# Varying a minibinder against an RNA polymerase sigma factor

Our target is an RNA polymerase sigma factor, possibly a single domain of it.

Here is the target sequence: MNAPLTDDDAALLRRYRRGDAAAFNALYQRHRPGLFRFLLGLCGDHALAEEVFQETWMSLIRSQSEQREAVLFKTWLYQIARNRLIDHWRKTGRHQAGHDEYDEGQHAQADPRPGPEQQWSLSRDSERLQAALADLPEDQREVFLLRAHGDLELNEIAELTRTPAETVKSRLRYALQKLRRLLATEELSA

And here is the starting binder, our first working design: GMSLKETFDDFFTGFGGGMSDEELSLEFTKDFYRALVEDEEDDPDVTPEEQEFLERFRQFLAAH

This is the structural model for those sequences.
């Protein structure tokens, strides 16, 4: 029974739309780790990453007509996730501009940070990598994460972000150079 | 049989998108190291010191 694990995403999505729950499970298991790492790396907020992750998959389940156009499933998935996260940031900014007091940084300061035992435990390397990500400009961080966790090619990233391919390539180059330098410096200090 | 919503709810009971902390940490690290190692081949500005760190990343990827 090895063939179902090697079905491409389009075949799995067609089976799912015909009611095959195992095909959906295969799509979910294949893409959940990269998608979650992308969201977490992009926003740095575990609770927000969980919320957007769940909303993304729910949006995918409810959206059927868009996939008939033979768009790569992975590109569509990450586009939904990215748009959901951007919408969340816009709503938070709009609420703050509208003087919604519970959005005014009280929520962000009360955000679940890792407690005494932390909500989830990382290796020391993973913690250093996340800290280095936080030092990147957002547009460079996004391109890096789409490449590293999404395994998207440069032209797919360009399409997804509606950014010229040359700009995507430049953002990726600067991100990789900065990350390499930050990690080398931290390693020497340890 | 089962509705898509009911099936989907079963998948969403996990933390961290259904990943263990160890799985999340390992895959995060592998993705970073892979991206950094792949970039070195075309970057003339990589210092010898950075090359040493990249070699440790290659060893990590080979072991995992």

All the structures and binding effects we discuss are predicted by computation, not measured in a laboratory.

## Design 1: Glu23→Trp + Leu36→Gln

We begin in the binder's second helix. After Glu23→Trp + Leu36→Gln, predicted binding is worse than that of the working design. Binder Glu23 has no regular partner, while Leu36 rests against target Leu176. The variant cannot be placed reliably on the target, so we have no new contacts to inspect. Making a hydrophobic contact polar may be costly, but we cannot separate the two replacements, and we keep neither.

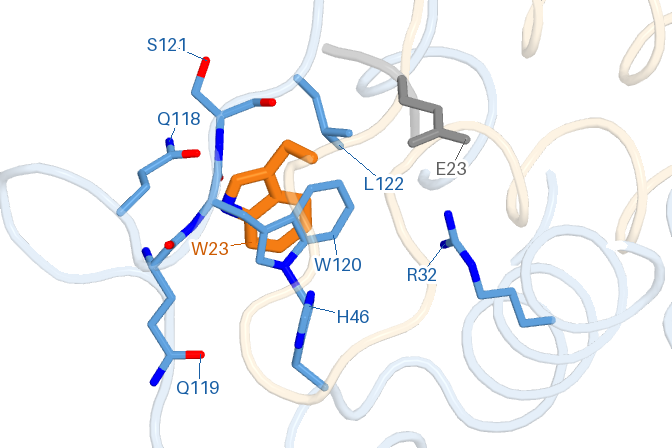
Glu23→Trp, with the variant laid onto the earlier pose, shows the old side chain in gray, the new in orange, and target residues including Arg32, His46 and Trp120 in blue. The close-ups each come from a single predicted structure, whose polar contacts are dashed; only those that persist from model to model count as bonds in the text.

## Design 2: Asp31→Val

Relative to the working design, Asp31→Val is predicted to weaken the association. Binder Asp31 forms a salt bridge with target Arg37 and a hydrogen bond with target His149. The variant's position is uncertain, but a valine side chain can make neither interaction, which suggests that a well-placed polar group matters here. We leave this replacement behind.

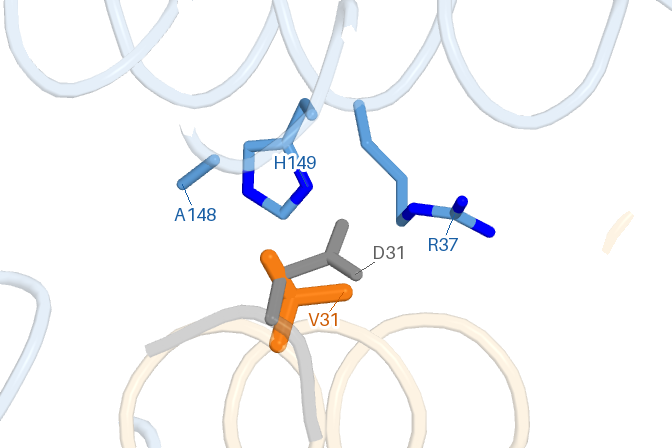
Asp31→Val is shown with target Arg37, Ala148 and His149.

## Design 3: Phe53→Leu

Now we move to the binder's third helix. The Phe53→Leu variant is expected to bind far more tightly than the working design. The phenylalanine lies against target Ala184, Glu187 and Leu188; leucine keeps Ala184 and Leu188 but trades Glu187 for Leu183. Elsewhere, binder Thr7 meets target Phe24, and binder Arg56 loses its salt bridge to Glu187. Plausibly, the smaller, branched side chain fits the hydrophobic face of this target helix better. This becomes our working design.

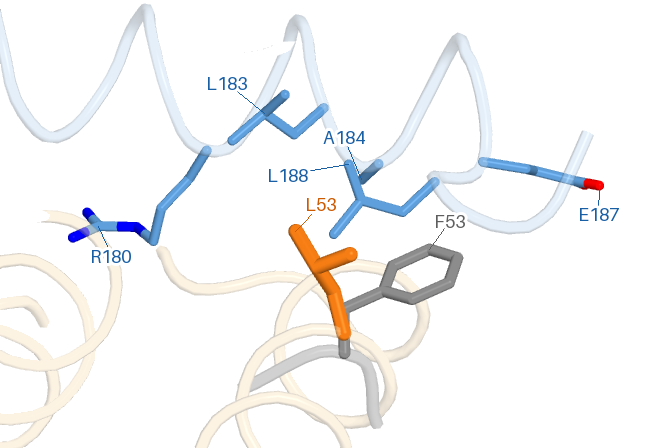
Phe53→Leu is shown with target Leu183, Ala184, Glu187 and Leu188.

## Design 4: Thr29→Leu + Asp31→Gln

Should the binder carry Thr29→Leu + Asp31→Gln, its predicted affinity falls sharply. In the working design's second helix, Thr29 touches target Leu129, and Asp31 engages target Arg37 and His149. No trustworthy pose emerges for the variant. Glutamine may put its polar group in an unsuitable spot, or leucine may crowd its neighbors; this pair cannot tell us which. Both are set aside.

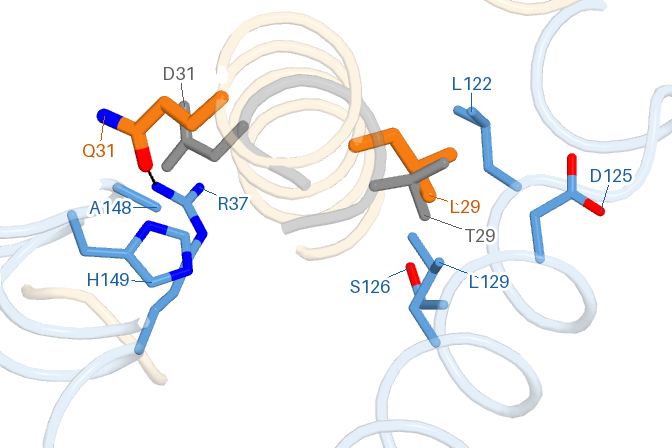
Thr29→Leu + Asp31→Gln appears with target Arg37, Leu129 and His149.

## Design 5: Phe15→Ile

The Phe15→Ile variant's computed affinity seems about the same as the working design's. Position 15 sits in the loop after the binder's first helix, where either side chain only grazes target Glu50. Binder Arg56 regains its salt bridge to target Glu187, while binder Phe11 loses touch with target Phe24. Apparently neither hydrophobic group has much to grip here, and the working design stays as it is.

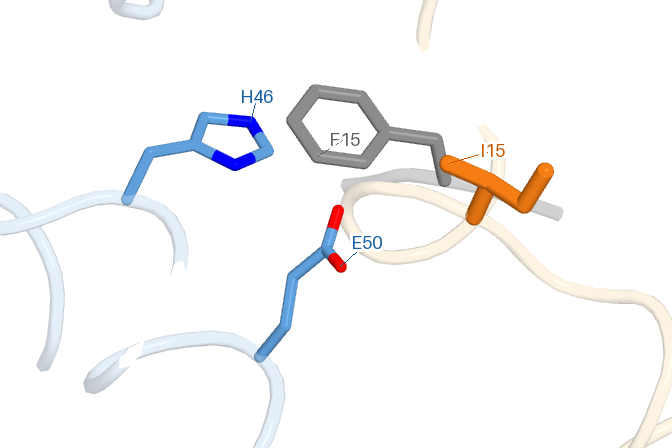
Phe15→Ile is drawn beside target His46 and Glu50.

## Design 6: Gly18→Ile + Leu54→Tyr

With Gly18→Ile + Leu54→Tyr, modelled binding is worse than that of the working design. In the binder's loop, Gly18 only brushes target Arg32, whereas Ile18 makes a backbone hydrogen bond to it and leans on target Phe36, Glu50 and Phe53. In the third helix, Tyr54 keeps leucine's contact with target Arg180 and adds a hydrogen bond.

Farther away, though, binder Phe28 and Tyr33 lose target Leu129, and binder Thr7 loses target Phe24. Those losses may outweigh the additions, which include salt bridges elsewhere. More contacts at the replaced positions need not mean a better design, and we keep neither change.

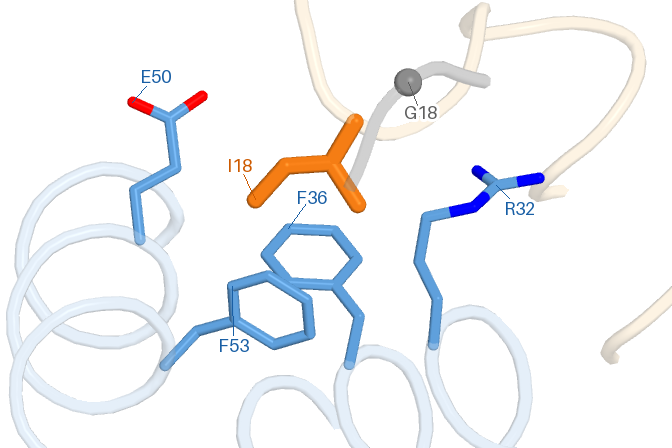
Gly18→Ile is shown with target Arg32, Phe36, Glu50 and Phe53.

## Design 7: Asp39→Glu

Compared with the working design, Asp39→Glu leaves the predicted association essentially unaltered. Near the end of the binder's second helix, both acids touch target Leu176, but the longer glutamate forms its salt bridge with target Arg147 in place of Arg180. Binder Glu40 then picks up Arg180. It looks like an even exchange of partners, and we retain aspartate.

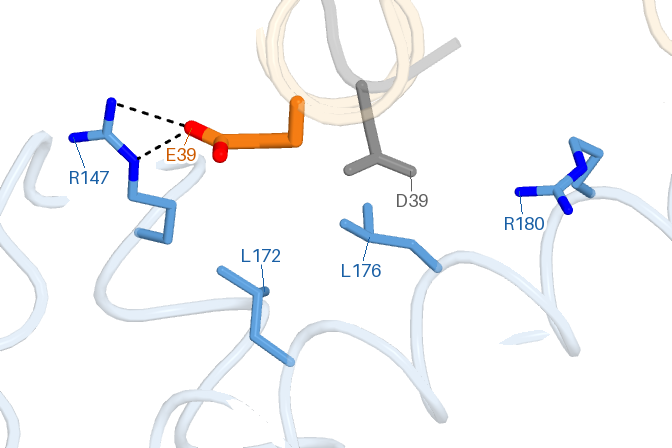
Asp39→Glu appears with target Arg147, Leu176 and Arg180.

## Design 8: Gly1→Ser + Leu36→Trp

The Gly1→Ser + Leu36→Trp variant should, by prediction, bind far less tightly than the working design. Gly1, at the binder's tip, hardly reaches target Gly19, whereas binder Leu36 sits against target Leu176. We have no dependable model of the new contacts. Tryptophan's bulk is the likelier cause, although the pair does not isolate it. Neither replacement goes forward.

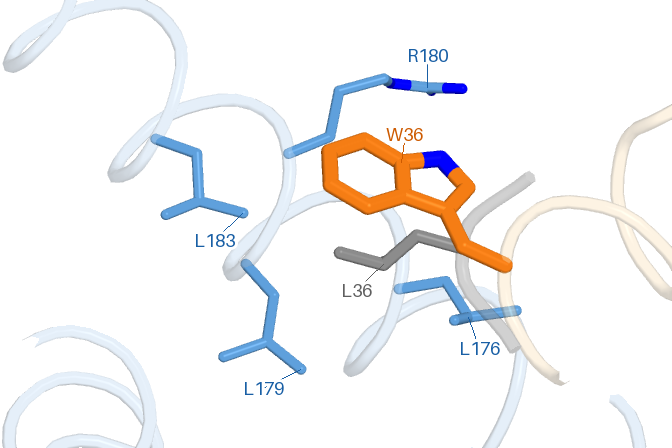
Leu36→Trp is shown with target Leu176, Leu179, Arg180 and Leu183.

## Design 9: Leu36→Tyr

If the binder carries Leu36→Tyr alone, its computed affinity drops steeply. Again the pose is unresolved, so we cannot follow the contact with target Leu176, but this time a single replacement is responsible. Together with the glutamine and tryptophan designs, it suggests that this site prefers a medium-sized aliphatic side chain. Leucine stays.

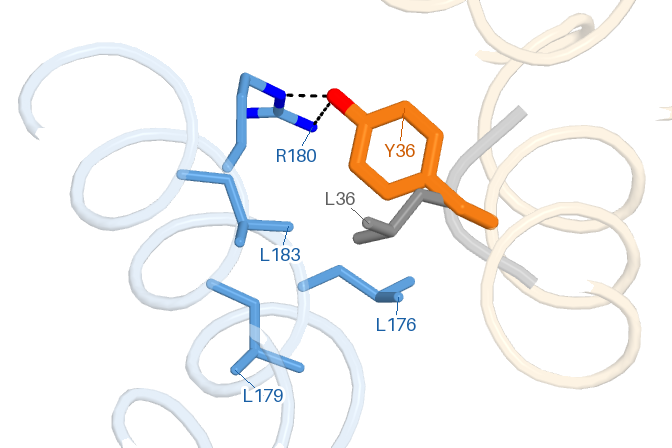
Leu36→Tyr is shown with target Leu176, Leu179, Arg180 and Leu183.

## Design 10: Gly16→Asn + Glu40→Ser

For Gly16→Asn + Glu40→Ser, predicted affinity appears much higher than the working design's. Neither original residue has a consistent partner in that design. Now Asn16, in the binder's loop, hydrogen-bonds to target His46 and makes a backbone hydrogen bond to target Glu50. Ser40, in the second helix, nestles against target Arg180 and hydrogen-bonds to it.

Nearby, binder Phe32 gains target Leu183, and binder Leu36 gains Arg180. Short polar side chains may be securing two separate parts of the interface, though neither earns the credit alone. We carry both forward.

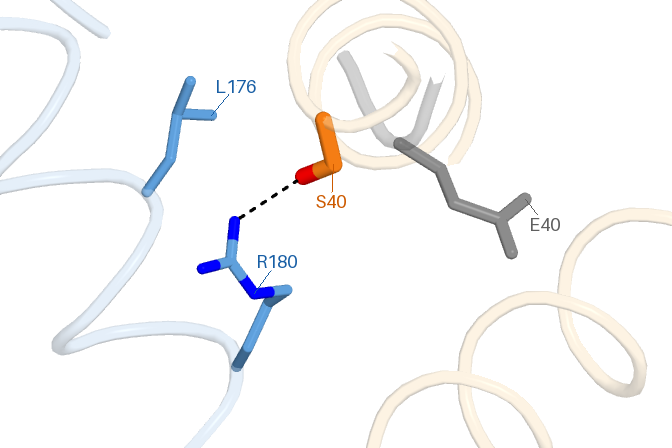
Glu40→Ser is drawn with target Leu176 and Arg180.

## Design 11: Phe11→Ile + Phe15→Lys

After Phe11→Ile + Phe15→Lys, predicted binding is better than that of the working design. In the binder's first helix, Phe11 merely skims target Asn25 and Tyr28, while Ile11 settles against target Tyr28, Gln54 and Trp57. Binder Met2 and Thr7 also gain contacts with Asn25. In the loop, Phe15 lies against target Glu50, but Lys15 only grazes it and target His46, so we cannot invoke a salt bridge. Better seating of the first helix is a reasonable inference, and the pair joins the working design.

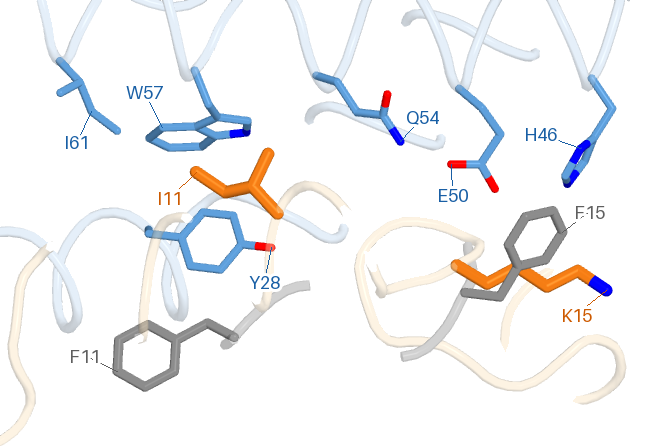
Phe11→Ile + Phe15→Lys, with the old binder laid onto the new pose, is shown with target Tyr28, His46, Glu50, Gln54 and Trp57.

## Design 12: Glu22→Asn + Asp45→Glu

Against the working design, Glu22→Asn + Asp45→Glu makes little difference to the modelled association. Binder position 22, in the second helix, has no lasting contact either way. In the following loop, Asp45 has a salt bridge to target Arg173 and a hydrogen bond to target Gln177, while Glu45 scarcely reaches them. Perhaps those polar links contribute little overall. We adopt neither replacement.

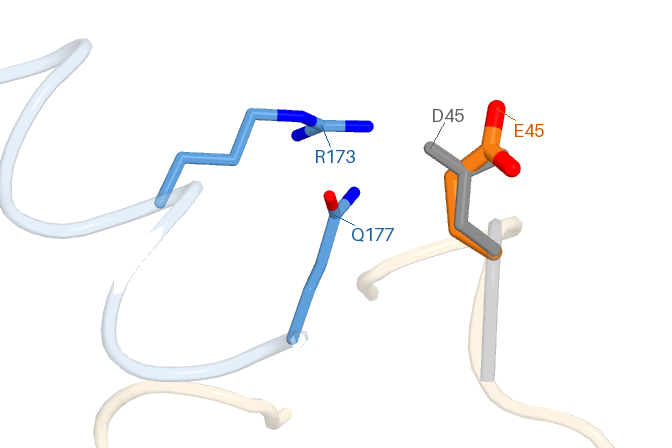
Asp45→Glu appears beside target Arg173 and Gln177.

## Design 13: Met2→Phe

The Met2→Phe variant is expected to bind about as well as the working design. Near the binder's amino terminus, both side chains rest on target Asn25. The ring finds no additional partner, which fits the outcome, and methionine remains.

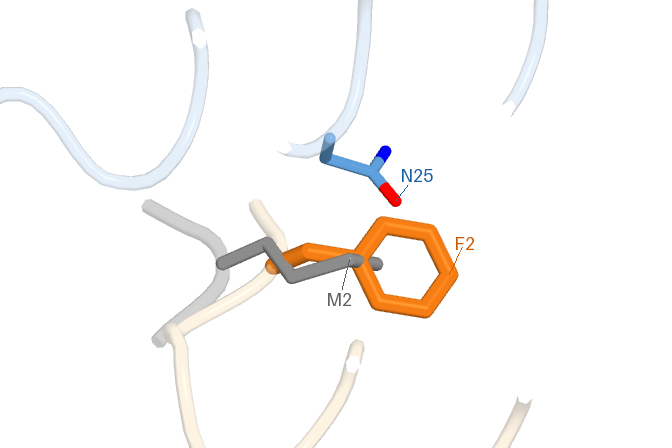
Met2→Phe is shown beside target Asn25.

## Design 14: Asp10→Leu + Asp39→Glu

Should the binder carry Asp10→Leu + Asp39→Glu, its predicted affinity holds roughly steady. In the first helix, Asp10 hydrogen-bonds to target Tyr28 and forms a salt bridge with target Arg32; leucine makes only glancing contacts. At binder position 39, either acid now engages target Arg147 and Leu176. The contacts do not explain why losing Asp10's interactions costs so little. The working design is unchanged.

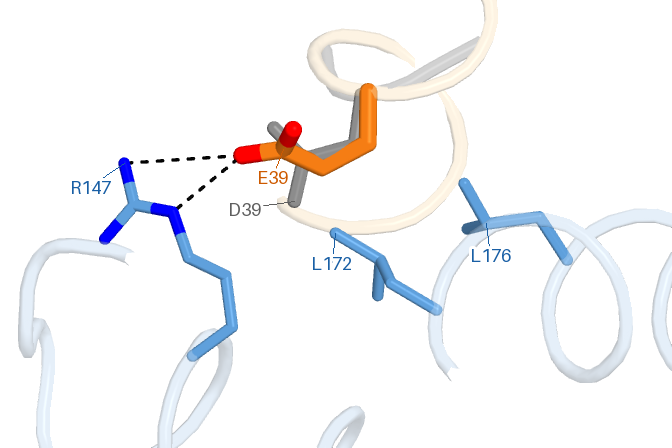
Asp39→Glu is drawn with target Arg147, Leu172 and Leu176.

## Design 15: Leu4→Ile + Gly17→Gln

With Leu4→Ile + Gly17→Gln, computed affinity looks lower than the working design's. In the binder's first helix, Leu4 touches target Phe24, whereas Ile4 meets target Tyr16 and Ile61. In the loop, Gly17 lightly touches target Arg32, Pro33, Phe36 and Phe53, but glutamine finds no stable partner.

Binder Phe8 gains packing, yet binder Met2 and Thr7 lose contacts with target Asn25. The helix may have shifted, or the loop may need glycine's flexibility. We keep both original residues.

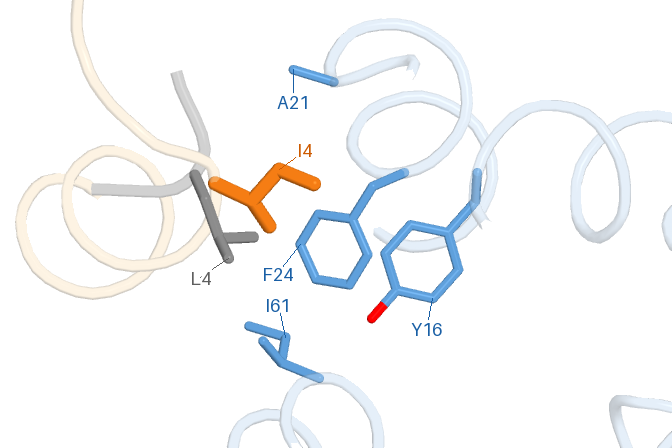
Leu4→Ile is shown with target Tyr16, Ala21, Phe24 and Ile61.

## Design 16: Met19→Gln + Phe57→Val

Predicted binding after Met19→Gln + Phe57→Val is on par with that of the working design. In the binder's loop, Met19 lies against target Pro33 and Arg37; glutamine hydrogen-bonds to Arg37 and to the backbone of Pro33. In the third helix, the smaller Val57 gives up phenylalanine's contact with target Leu183, and binder Leu36 also loses packing. Gains and losses may cancel, and we take neither replacement forward.

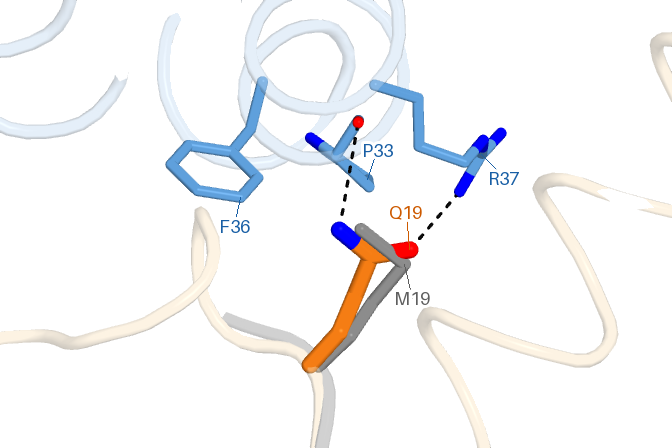
Met19→Gln appears with target Pro33, Phe36 and Arg37.

## Design 17: Phe8→Ile + Asp31→His

Relative to the working design, Phe8→Ile + Asp31→His strengthens the predicted association. In the binder's first helix, Ile8 keeps phenylalanine's contact with target Met58 and adds target Ile61. Binder His31 gives up aspartate's salt bridge to target Arg37 and its contacts with target His149, but lies against Arg37 and hydrogen-bonds to it. So a negative charge at position 31 appears dispensable, at least alongside Ile8. We cannot apportion the gain, and we keep both.

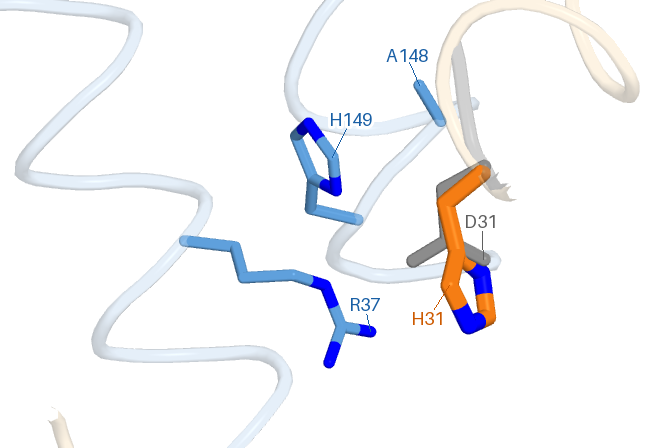
Asp31→His is shown with target Arg37, Ala148 and His149.

## What the target wants from a binder

Design 17 is the best of the series, and it is predicted to bind far better than the start. It carries Phe8→Ile + Phe11→Ile + Phe15→Lys + Gly16→Asn + Asp31→His + Glu40→Ser + Phe53→Leu.

Here is its sequence: GMSLKETIDDIFTGKNGGMSDEELSLEFTKHFYRALVEDSEDDPDVTPEEQELLERFRQFLAAH

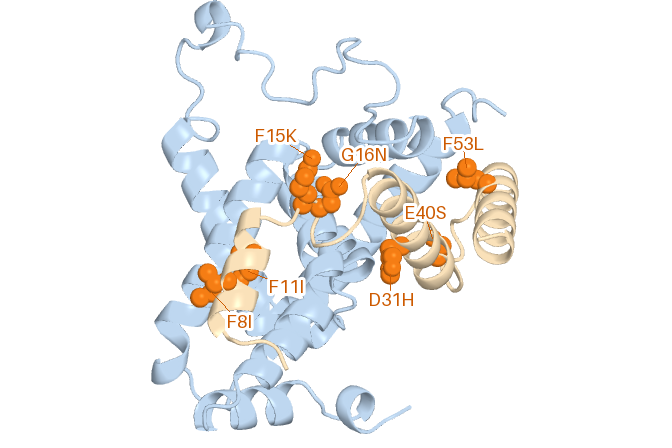
The whole final complex shows the target in pale blue and the binder in pale orange, with side chains that differ from the start as orange spheres.

So what should we take away? The predictions favor hydrophobic side chains of fitting size along all three binder helices. In the second, Phe28 and Phe32, which we never vary, cover target Leu129 and Leu133, while Leu36 meets target Leu176 and Leu179. In the third, leucine at position 53, against target Leu183 and Ala184, gives our clearest gain from a single replacement. In the first, isoleucines at 8 and 11 contact the patch around target Trp57, Met58 and Ile61, though each arrives with another change.

Around that packing, the predictions favor well-placed hydrogen bonds: binder Asn16 to target His46 and Glu50, binder His31 to target Arg37, and binder Ser40 to target Arg180. These, too, come from paired replacements.

As for what to avoid in the binder, the predictions argue against a large aromatic group at 36 and valine at 31. More tentatively, they disfavor glutamine at either position and larger residues in place of the loop glycines at 17 and 18.